# Side-chain substitutions in a minibinder against bacterial NADH dehydrogenase

The target was a bacterial NADH dehydrogenase, or possibly one domain of it.

Target sequence: MLSEATRSAIRGEVERYPHKKTALLPSLKLAQREAGWLSSDTLAEVADLVGVPHSNAVELATFYSMLFTVPVPKTRVEVCVQLPCALVGAEQTAEQIARGVGVELHGPPHRRHGVSPDGAIEVGTTVECYGACHRAPMCRVGDDYVEHLDSDEAVARLVADLKRR

Starting binder sequence: GERERIERMRNFLELVRFNLDEFPYDEEELEELYEALVRYIRRFGRRTGDYELAREAERELEHIYYRYLYR

Predicted structure:
Amino acid sequence: MLSEATRSAIRGEVERYPHKKTALLPSLKLAQREAGWLSSDTLAEVADLVGVPHSNAVELATFYSMLFTVPVPKTRVEVCVQLPCALVGAEQTAEQIARGVGVELHGPPHRRHGVSPDGAIEVGTTVECYGACHRAPMCRVGDDYVEHLDSDEAVARLVADLKRR
Amino acid sequence: GERERIERMRNFLELVRFNLDEFPYDEEELEELYEALVRYIRRFGRRTGDYELAREAERELEHIYYRYLYR
């Protein structure tokens, strides 16, 4: 069951659009941000809040690859490796984070990826723009940005936080 | 070890190539990036003591820069 904060945000999305179906995708993204993935119960709850048939939510969630209808790692960490970040050690920052949470990274340097043994944490690298290169090294944890990962202490604090989730 | 340092520098240069392919840098940006990349490679050489690897990487970077400047 979604929190009241998320339900309120979804109601806000519904009010923004003249046709309520237009609010469905943003509403599913809000629900996924809280729940990690979209179970059938969560899809039904979002559909009810938006005012559309449950099948519409299922169809949309299965069409878009960024929407997960099966369990995925609860916590996803993406470290930026665009050149400004790479020049200040982002590749090493990604390795430090991965090592701290028990993740082994595989793949090409622009898209390394790994999942912890218990399946709870995913760590990877990306070149997708975060818009704040002067705050590097930085990463994204879910939809939240973590900036200024420029010391062992900053990385250690992030690793501790990831393990608490 | 020497194998790890070679792999790290090879991965770094591959990341450089990928970024230059993916993002449209103008001539001024490419020049600034090139200078920063040279400094990064030379720092790597000083910190590791592997000056031959750093010189080789710098030569490869110059080749990369030339190709993207005149593409």
């Amino acid at each position: 069951m979604l929190s009241e904060a998320t339900r309120s945000a979804i109601r806000g999305e519904v009010e923004r659009y003249p046709h309520k179906k237009t609010a469905l995708l943003p509403s599913l993204k809000l629900a996924q941000r809280e729940a990690g993935w979209l179970s059938s119960d969560t899809l039904a709850e979002v559909a009810d809040l938006v005012g559309v048939p449950h099948s519409n939510a299922v169809e949309l969630a299965t069409f878009y690859s960024m929407l997960f209808t099966v369990p995925v790692p609860k916590t996803r960490v993406e470290v930026c490796v665009q050149l400004p970040c790479a020049l200040v050690g982002a590749e090493q920052t990604a390795e430090q984070i991965a090592r701290g949470v028990g993740v082994e990274l595989h793949g090409p340097p622009h898209r390394r990826h790994g999942v912890s043994p218990d399946g709870a944490i995913e760590v990877g690298t990306t070149v997708e723009c975060y818009g704040a290169c002067h705050r590097a090294p930085m990463c994204r944890v879910g939809d939240d940005y973590v900036e200024h990962l420029d010391s062992d202490e900053a990385v250690a604090r992030l690793v501790a936080d990831l393990k608490r989730r | 070890g020497e194998r790890e340092r070679i792999e790290r520098m090879r991965n770094f240069l591959e990341l450089v190539r990928f970024n230059l392919d993916e993002f449209p840098y103008d001539e001024e940006e490419l020049e600034e990036l090139y200078e920063a990349l040279v400094r990064y490679i030379r720092r790597f050489g000083r910190r590791t003591g592997d000056y031959e690897l750093a010189r080789e990487a710098e030569r490869e970077l110059e080749h990369i820069y030339y190709r993207y400047l005149y593409r």

All structures were predicted, and every binding outcome was computed from their interfaces rather than measured.

## The two contacting helices

The first variant carried L15F+L33Y. Binder L15, on helix 1, had nestled among target V81, E91, P109 and H110, while L33, on helix 2, had touched target L83. Compared with the starting design, then the running best, it showed a large loss of predicted affinity and was discarded. No reliable complex emerged, perhaps because one or both rings needed more room than leucine.

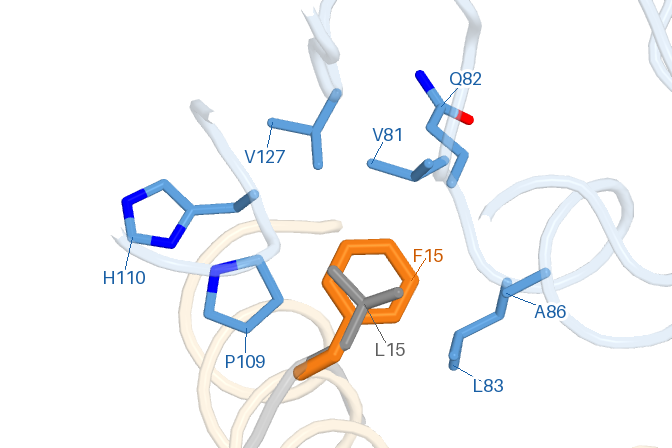
L15F near target V81, P109 and H110, with the old side chain in gray, the new one in orange and target residues in blue. Dashes in these pictures mark polar contacts in a single prediction; a bond that most other predictions lack is treated as absent in the text.

L33W+L37I replaced leucines that had rested against target L83 and L87, respectively. The prediction flagged this variant as probably tighter, and it became the running best. W33 spanned target L83, P84 and L87, whereas I37 only grazed L83 and L87. Binder F12 and Y25 gained packing against target L87 and L83, respectively, as binder A36 and V16 lost theirs. The broad indole plausibly covered this nonpolar patch better, although neither substitution was tested alone.

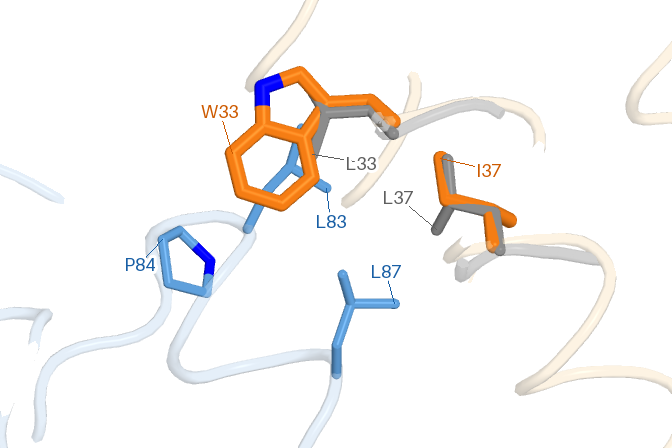
L33W+L37I beside target L83, P84 and L87.

F18K exchanged a ring that had lain against target H110 and V127. With it in place, the modelled binder appeared to fall far short of the running best. It had no dependable placement, suggesting that a flexible, charged chain could not replace the flat aromatic surface.

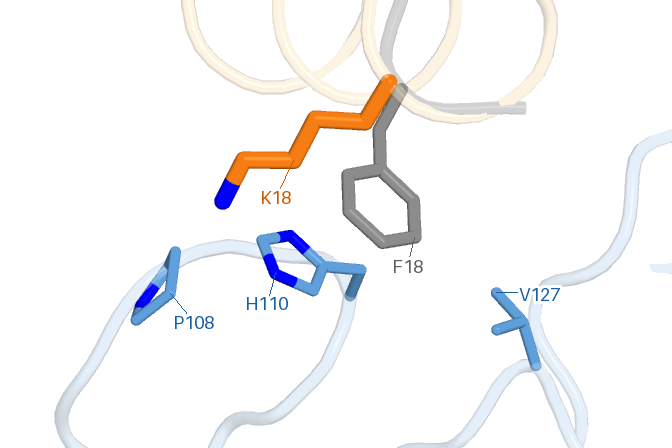
F18K near target P108, H110 and V127.

In N11H+F18Q+N19F, binder N11 had touched target P109, and F18 target H110 and V127. Binder N19 had hydrogen-bonded to the target backbone at V81 and L83 while contacting Q82 and L83. Predicted binding deteriorated sharply, and the complex was poorly defined. Losing the ring at 18 or crowding the target backbone at 19 may have contributed.

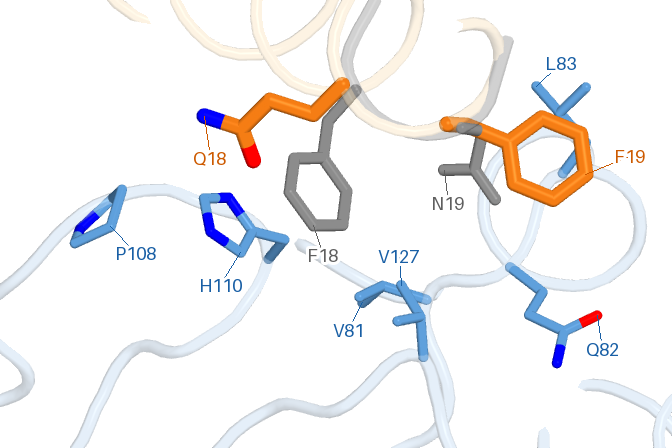
N19F and F18Q near target V81, L83, H110 and V127.

A36G+Y40W+R43A altered helix 2, where Y40 had leaned on target L87, A36 had brushed it, and R43 had no consistent partner. Relative to the running best, this binder showed a large loss of computed affinity. Its position became uncertain; glycine may have weakened the helix, or tryptophan may have fitted poorly.

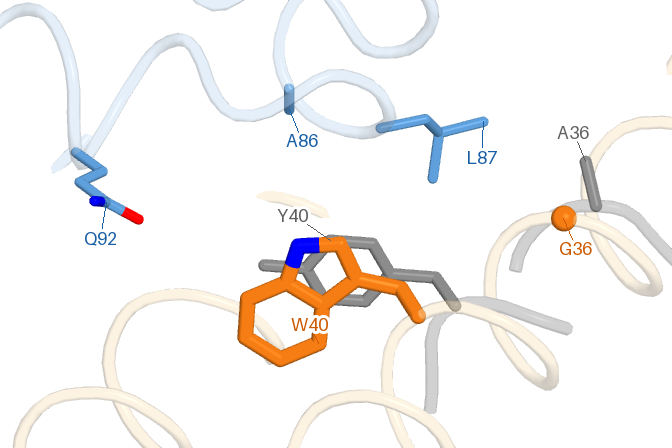
Y40W and A36G beside target A86, L87 and Q92.

## Around target H110, V127 and P109

F18Y+N19I+Y68F changed the ring against target H110 and V127, the asparagine bonded to the target backbone, and a helix 3 residue without lasting target contact. The variant was flagged as probably tighter in the prediction, and all three substitutions passed into the running best. Y18 kept target H110 alone, while I19 gave up the hydrogen bonds and packed against target Q82, L83 and V127. Binder F23 and Y25 lost packing against target Q82 and L83, respectively. Nonpolar burial at 19 may have outweighed these losses, but its contribution was not isolated.

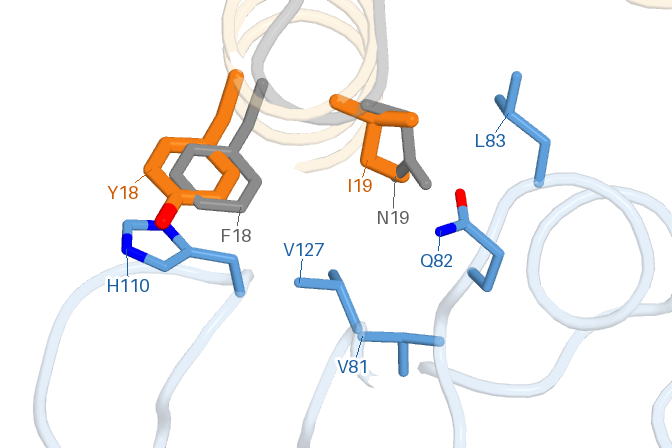
N19I and F18Y among target Q82, L83, H110 and V127.

F12L+E14K+L15F involved binder residues that had met target L87, P109 and the pocket between V81 and H110, respectively. With these in place, the binder was predicted to underperform the running best by a wide margin. No convincing arrangement was found. L15F again raised the possibility of crowding, though the lost ring at 12 and reversed charge at 14 could also have mattered.

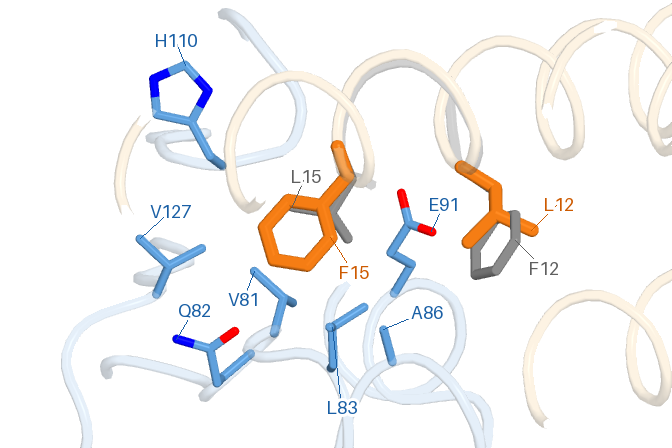
L15F and F12L near target V81, A86, E91 and H110.

N11E replaced the asparagine touching target P109. For this variant, modelled binding deteriorated greatly, leaving no trustworthy contacts to examine. The longer, negatively charged side chain may have been repelled by nearby target E91.

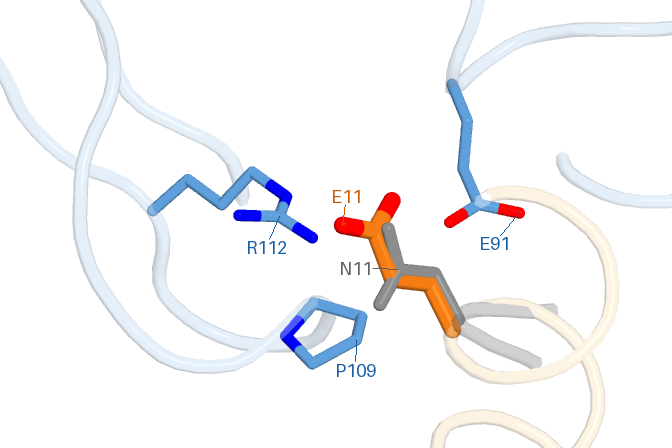
N11E near target E91, P109 and R112.

Y18R+W33S+E62R changed the ring against target H110, the indole over target L83, P84 and L87, and a helix 3 residue with no regular partner. Compared with the running best, the binder showed a steep drop in predicted affinity. It could not be placed reliably, plausibly because both contacting helices had lost an aromatic surface.

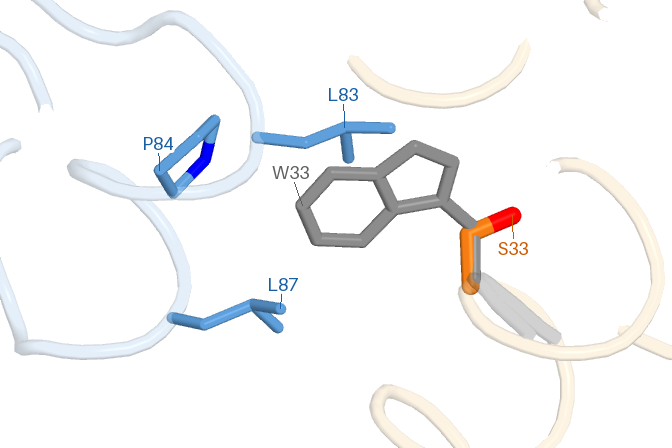
W33S beside target L83, P84 and L87.

N11S again altered the asparagine against target P109. The computation flagged it as probably tighter, and it was carried forward into the running best. S11 traded the proline contact for hydrogen bonds to target E91 and R112. A short hydroxyl side chain can both donate and accept such bonds, which likely suited this oppositely charged pair better than asparagine or glutamate.

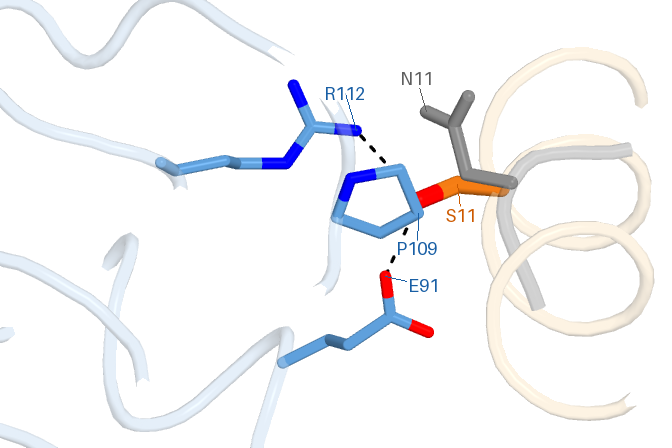
N11S beside target E91, P109 and R112.

## The flanks of the interface

E14M+Y18F changed the binder's partners for target P109 and H110, respectively. With both in place, the modelled binder appeared to underperform the running best severely. Yet M14 still touched target P109 and F18 still touched target H110, so the contacts did not explain the result. Lost charge or polarity may have mattered, although earlier designs had accommodated F18.

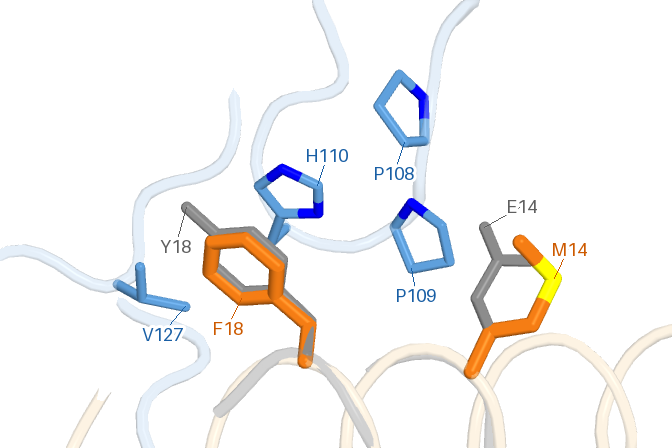
E14M+Y18F near target P108, P109, H110 and V127.

In R8A+S11G+Y40L, binder R8 had lain against target Q92, S11 had bonded to target E91 and R112, and Y40 had covered target L87. Predicted binding deteriorated markedly, with no well-defined complex. All three side chains became smaller, so lost packing, lost hydrogen bonds and a more flexible helix were all candidate causes.

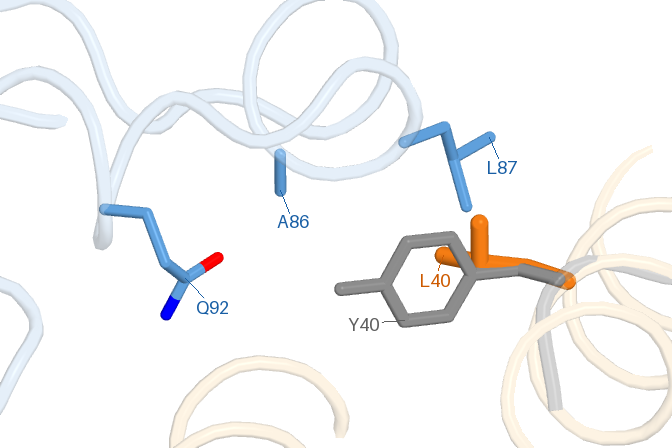
Y40L near target A86, L87 and Q92.

Y25N+Y40R replaced a loop tyrosine that had skimmed target Q82 and L83, and the tyrosine against target L87. Beside the running best, this binder showed a large loss of expected affinity. Its binding geometry was unresolved. Arginine was plausibly a poor partner for the nonpolar leucine, though the loop substitution could have contributed.

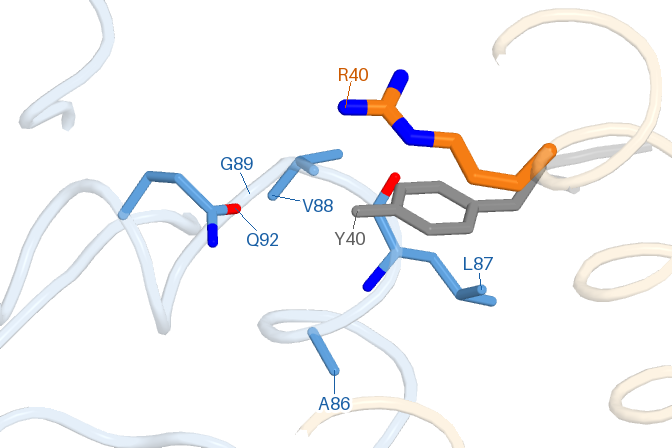
Y40R near target A86, L87, V88 and Q92.

## The central patch around target V81 and L83

L15I+F23M altered the leucine among target V81, E91, P109 and H110, and a loop residue against target V127. The prediction flagged it as probably far looser than the running best, and offered no secure placement. Isoleucine branches closer to the backbone than leucine and may have fitted the pocket badly, but removal of the F23 ring confounded that reading.

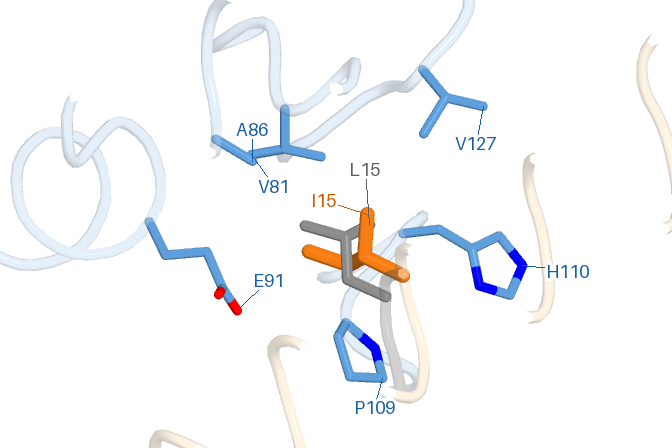
L15I among target V81, E91, P109 and H110.

S11N+I19N+W33F restored two starting residues and reduced the indole to a single ring. Binder S11 had bonded to target E91 and R112, I19 had touched target Q82, L83 and V127, and W33 had covered target L83, P84 and L87. So substituted, the binder was predicted to lag far behind the running best.

N11 returned to target P109, N19 regained its backbone hydrogen bonds, and F33 kept all three partners. Binder Y18 and A36 picked up target V127 and L87, respectively, while binder R43 lost a hydrogen bond it had by then formed to the backbone of target L87. The recovered contacts apparently did not compensate for those surrendered, though no single substitution could be blamed.

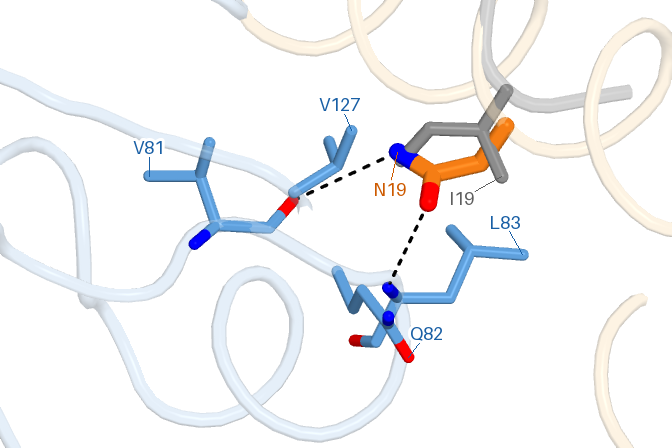
I19N beside target V81, Q82, L83 and V127.

In F12N+E14R+Y18F, binder F12 had covered target A86 and L87, E14 had met target P109, and Y18 target H110. Computed binding deteriorated heavily, and no credible complex formed. A polar amide facing a nonpolar patch was one likely cost, alongside the charge reversal at 14.

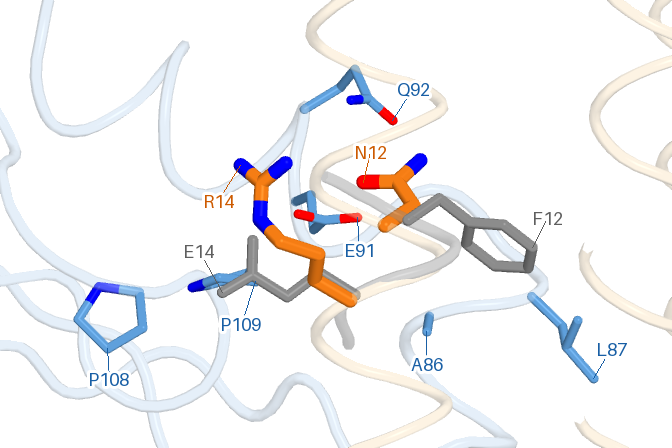
F12N and E14R near target A86, L87 and P109.

L15V shortened the side chain lodged among target V81, E91, P109 and H110. In comparison to the running best, the binder showed a large loss of predicted affinity. Its contacts could not be established, but valine probably reached too little of the pocket, and it also favors helices less than leucine does.

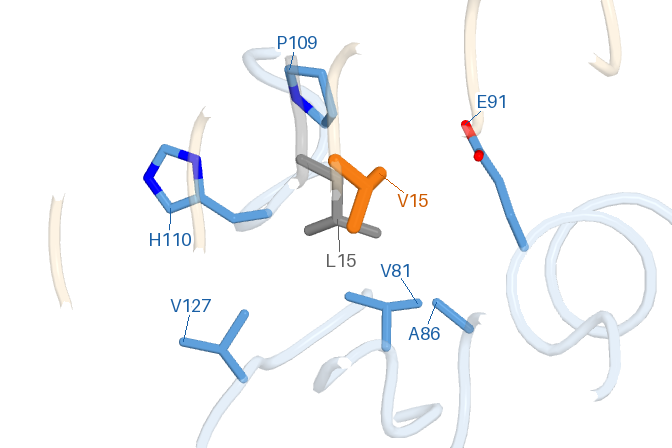
L15V among target V81, E91, P109 and H110.

L15P+Y18D+I19H changed that same leucine, the ring against target H110, and the isoleucine against target Q82, L83 and V127. The prediction marked it as probably much looser than the running best. No settled arrangement emerged; proline likely distorted helix 1, while the other substitutions made its contact face more polar.

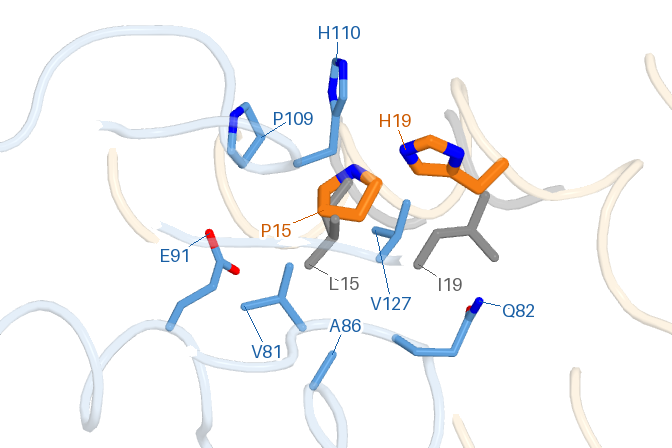
L15P and I19H near target V81, Q82, H110 and V127.

## The interface as a whole

The best design overall carried N11S+F18Y+N19I+L33W+L37I+Y68F. It was predicted to bind far better than the starting design, through a confidently modelled interface.

Final binder sequence: GERERIERMRSFLELVRYILDEFPYDEEELEEWYEAIVRYIRRFGRRTGDYELAREAERELEHIYYRFLYR

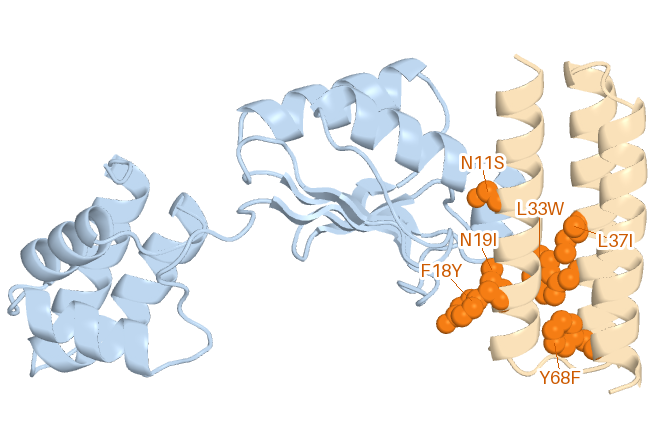
The whole final complex, with the target in pale blue, the binder in pale orange and side chains that differ from the start as orange spheres.

On helix 1, the predictions favored leucine at 15 for the pocket of target V81, E91, P109 and H110, an aromatic ring at 18 against target H110, and a small hydroxyl at 11 for target E91 and R112. These preferences had the firmest support, since each position was tested by a single substitution.

Combined substitutions suggested that the nonpolar target surface from L83 to L87 was best covered by binder F12, I19, W33 and Y40, with I19 also reaching target V127. Around them, binder R8, E14 and F23 met target Q92, P109 and V127, respectively, and binder R43 bonded to the backbone of target L87.

The predictions disfavored shortening L15, lysine at 18 and glutamate at 11. Less directly, they argued against any other reshaping of L15, against stripping the rings from 12, 33 or 40, and against glycine or proline within the contacting helices.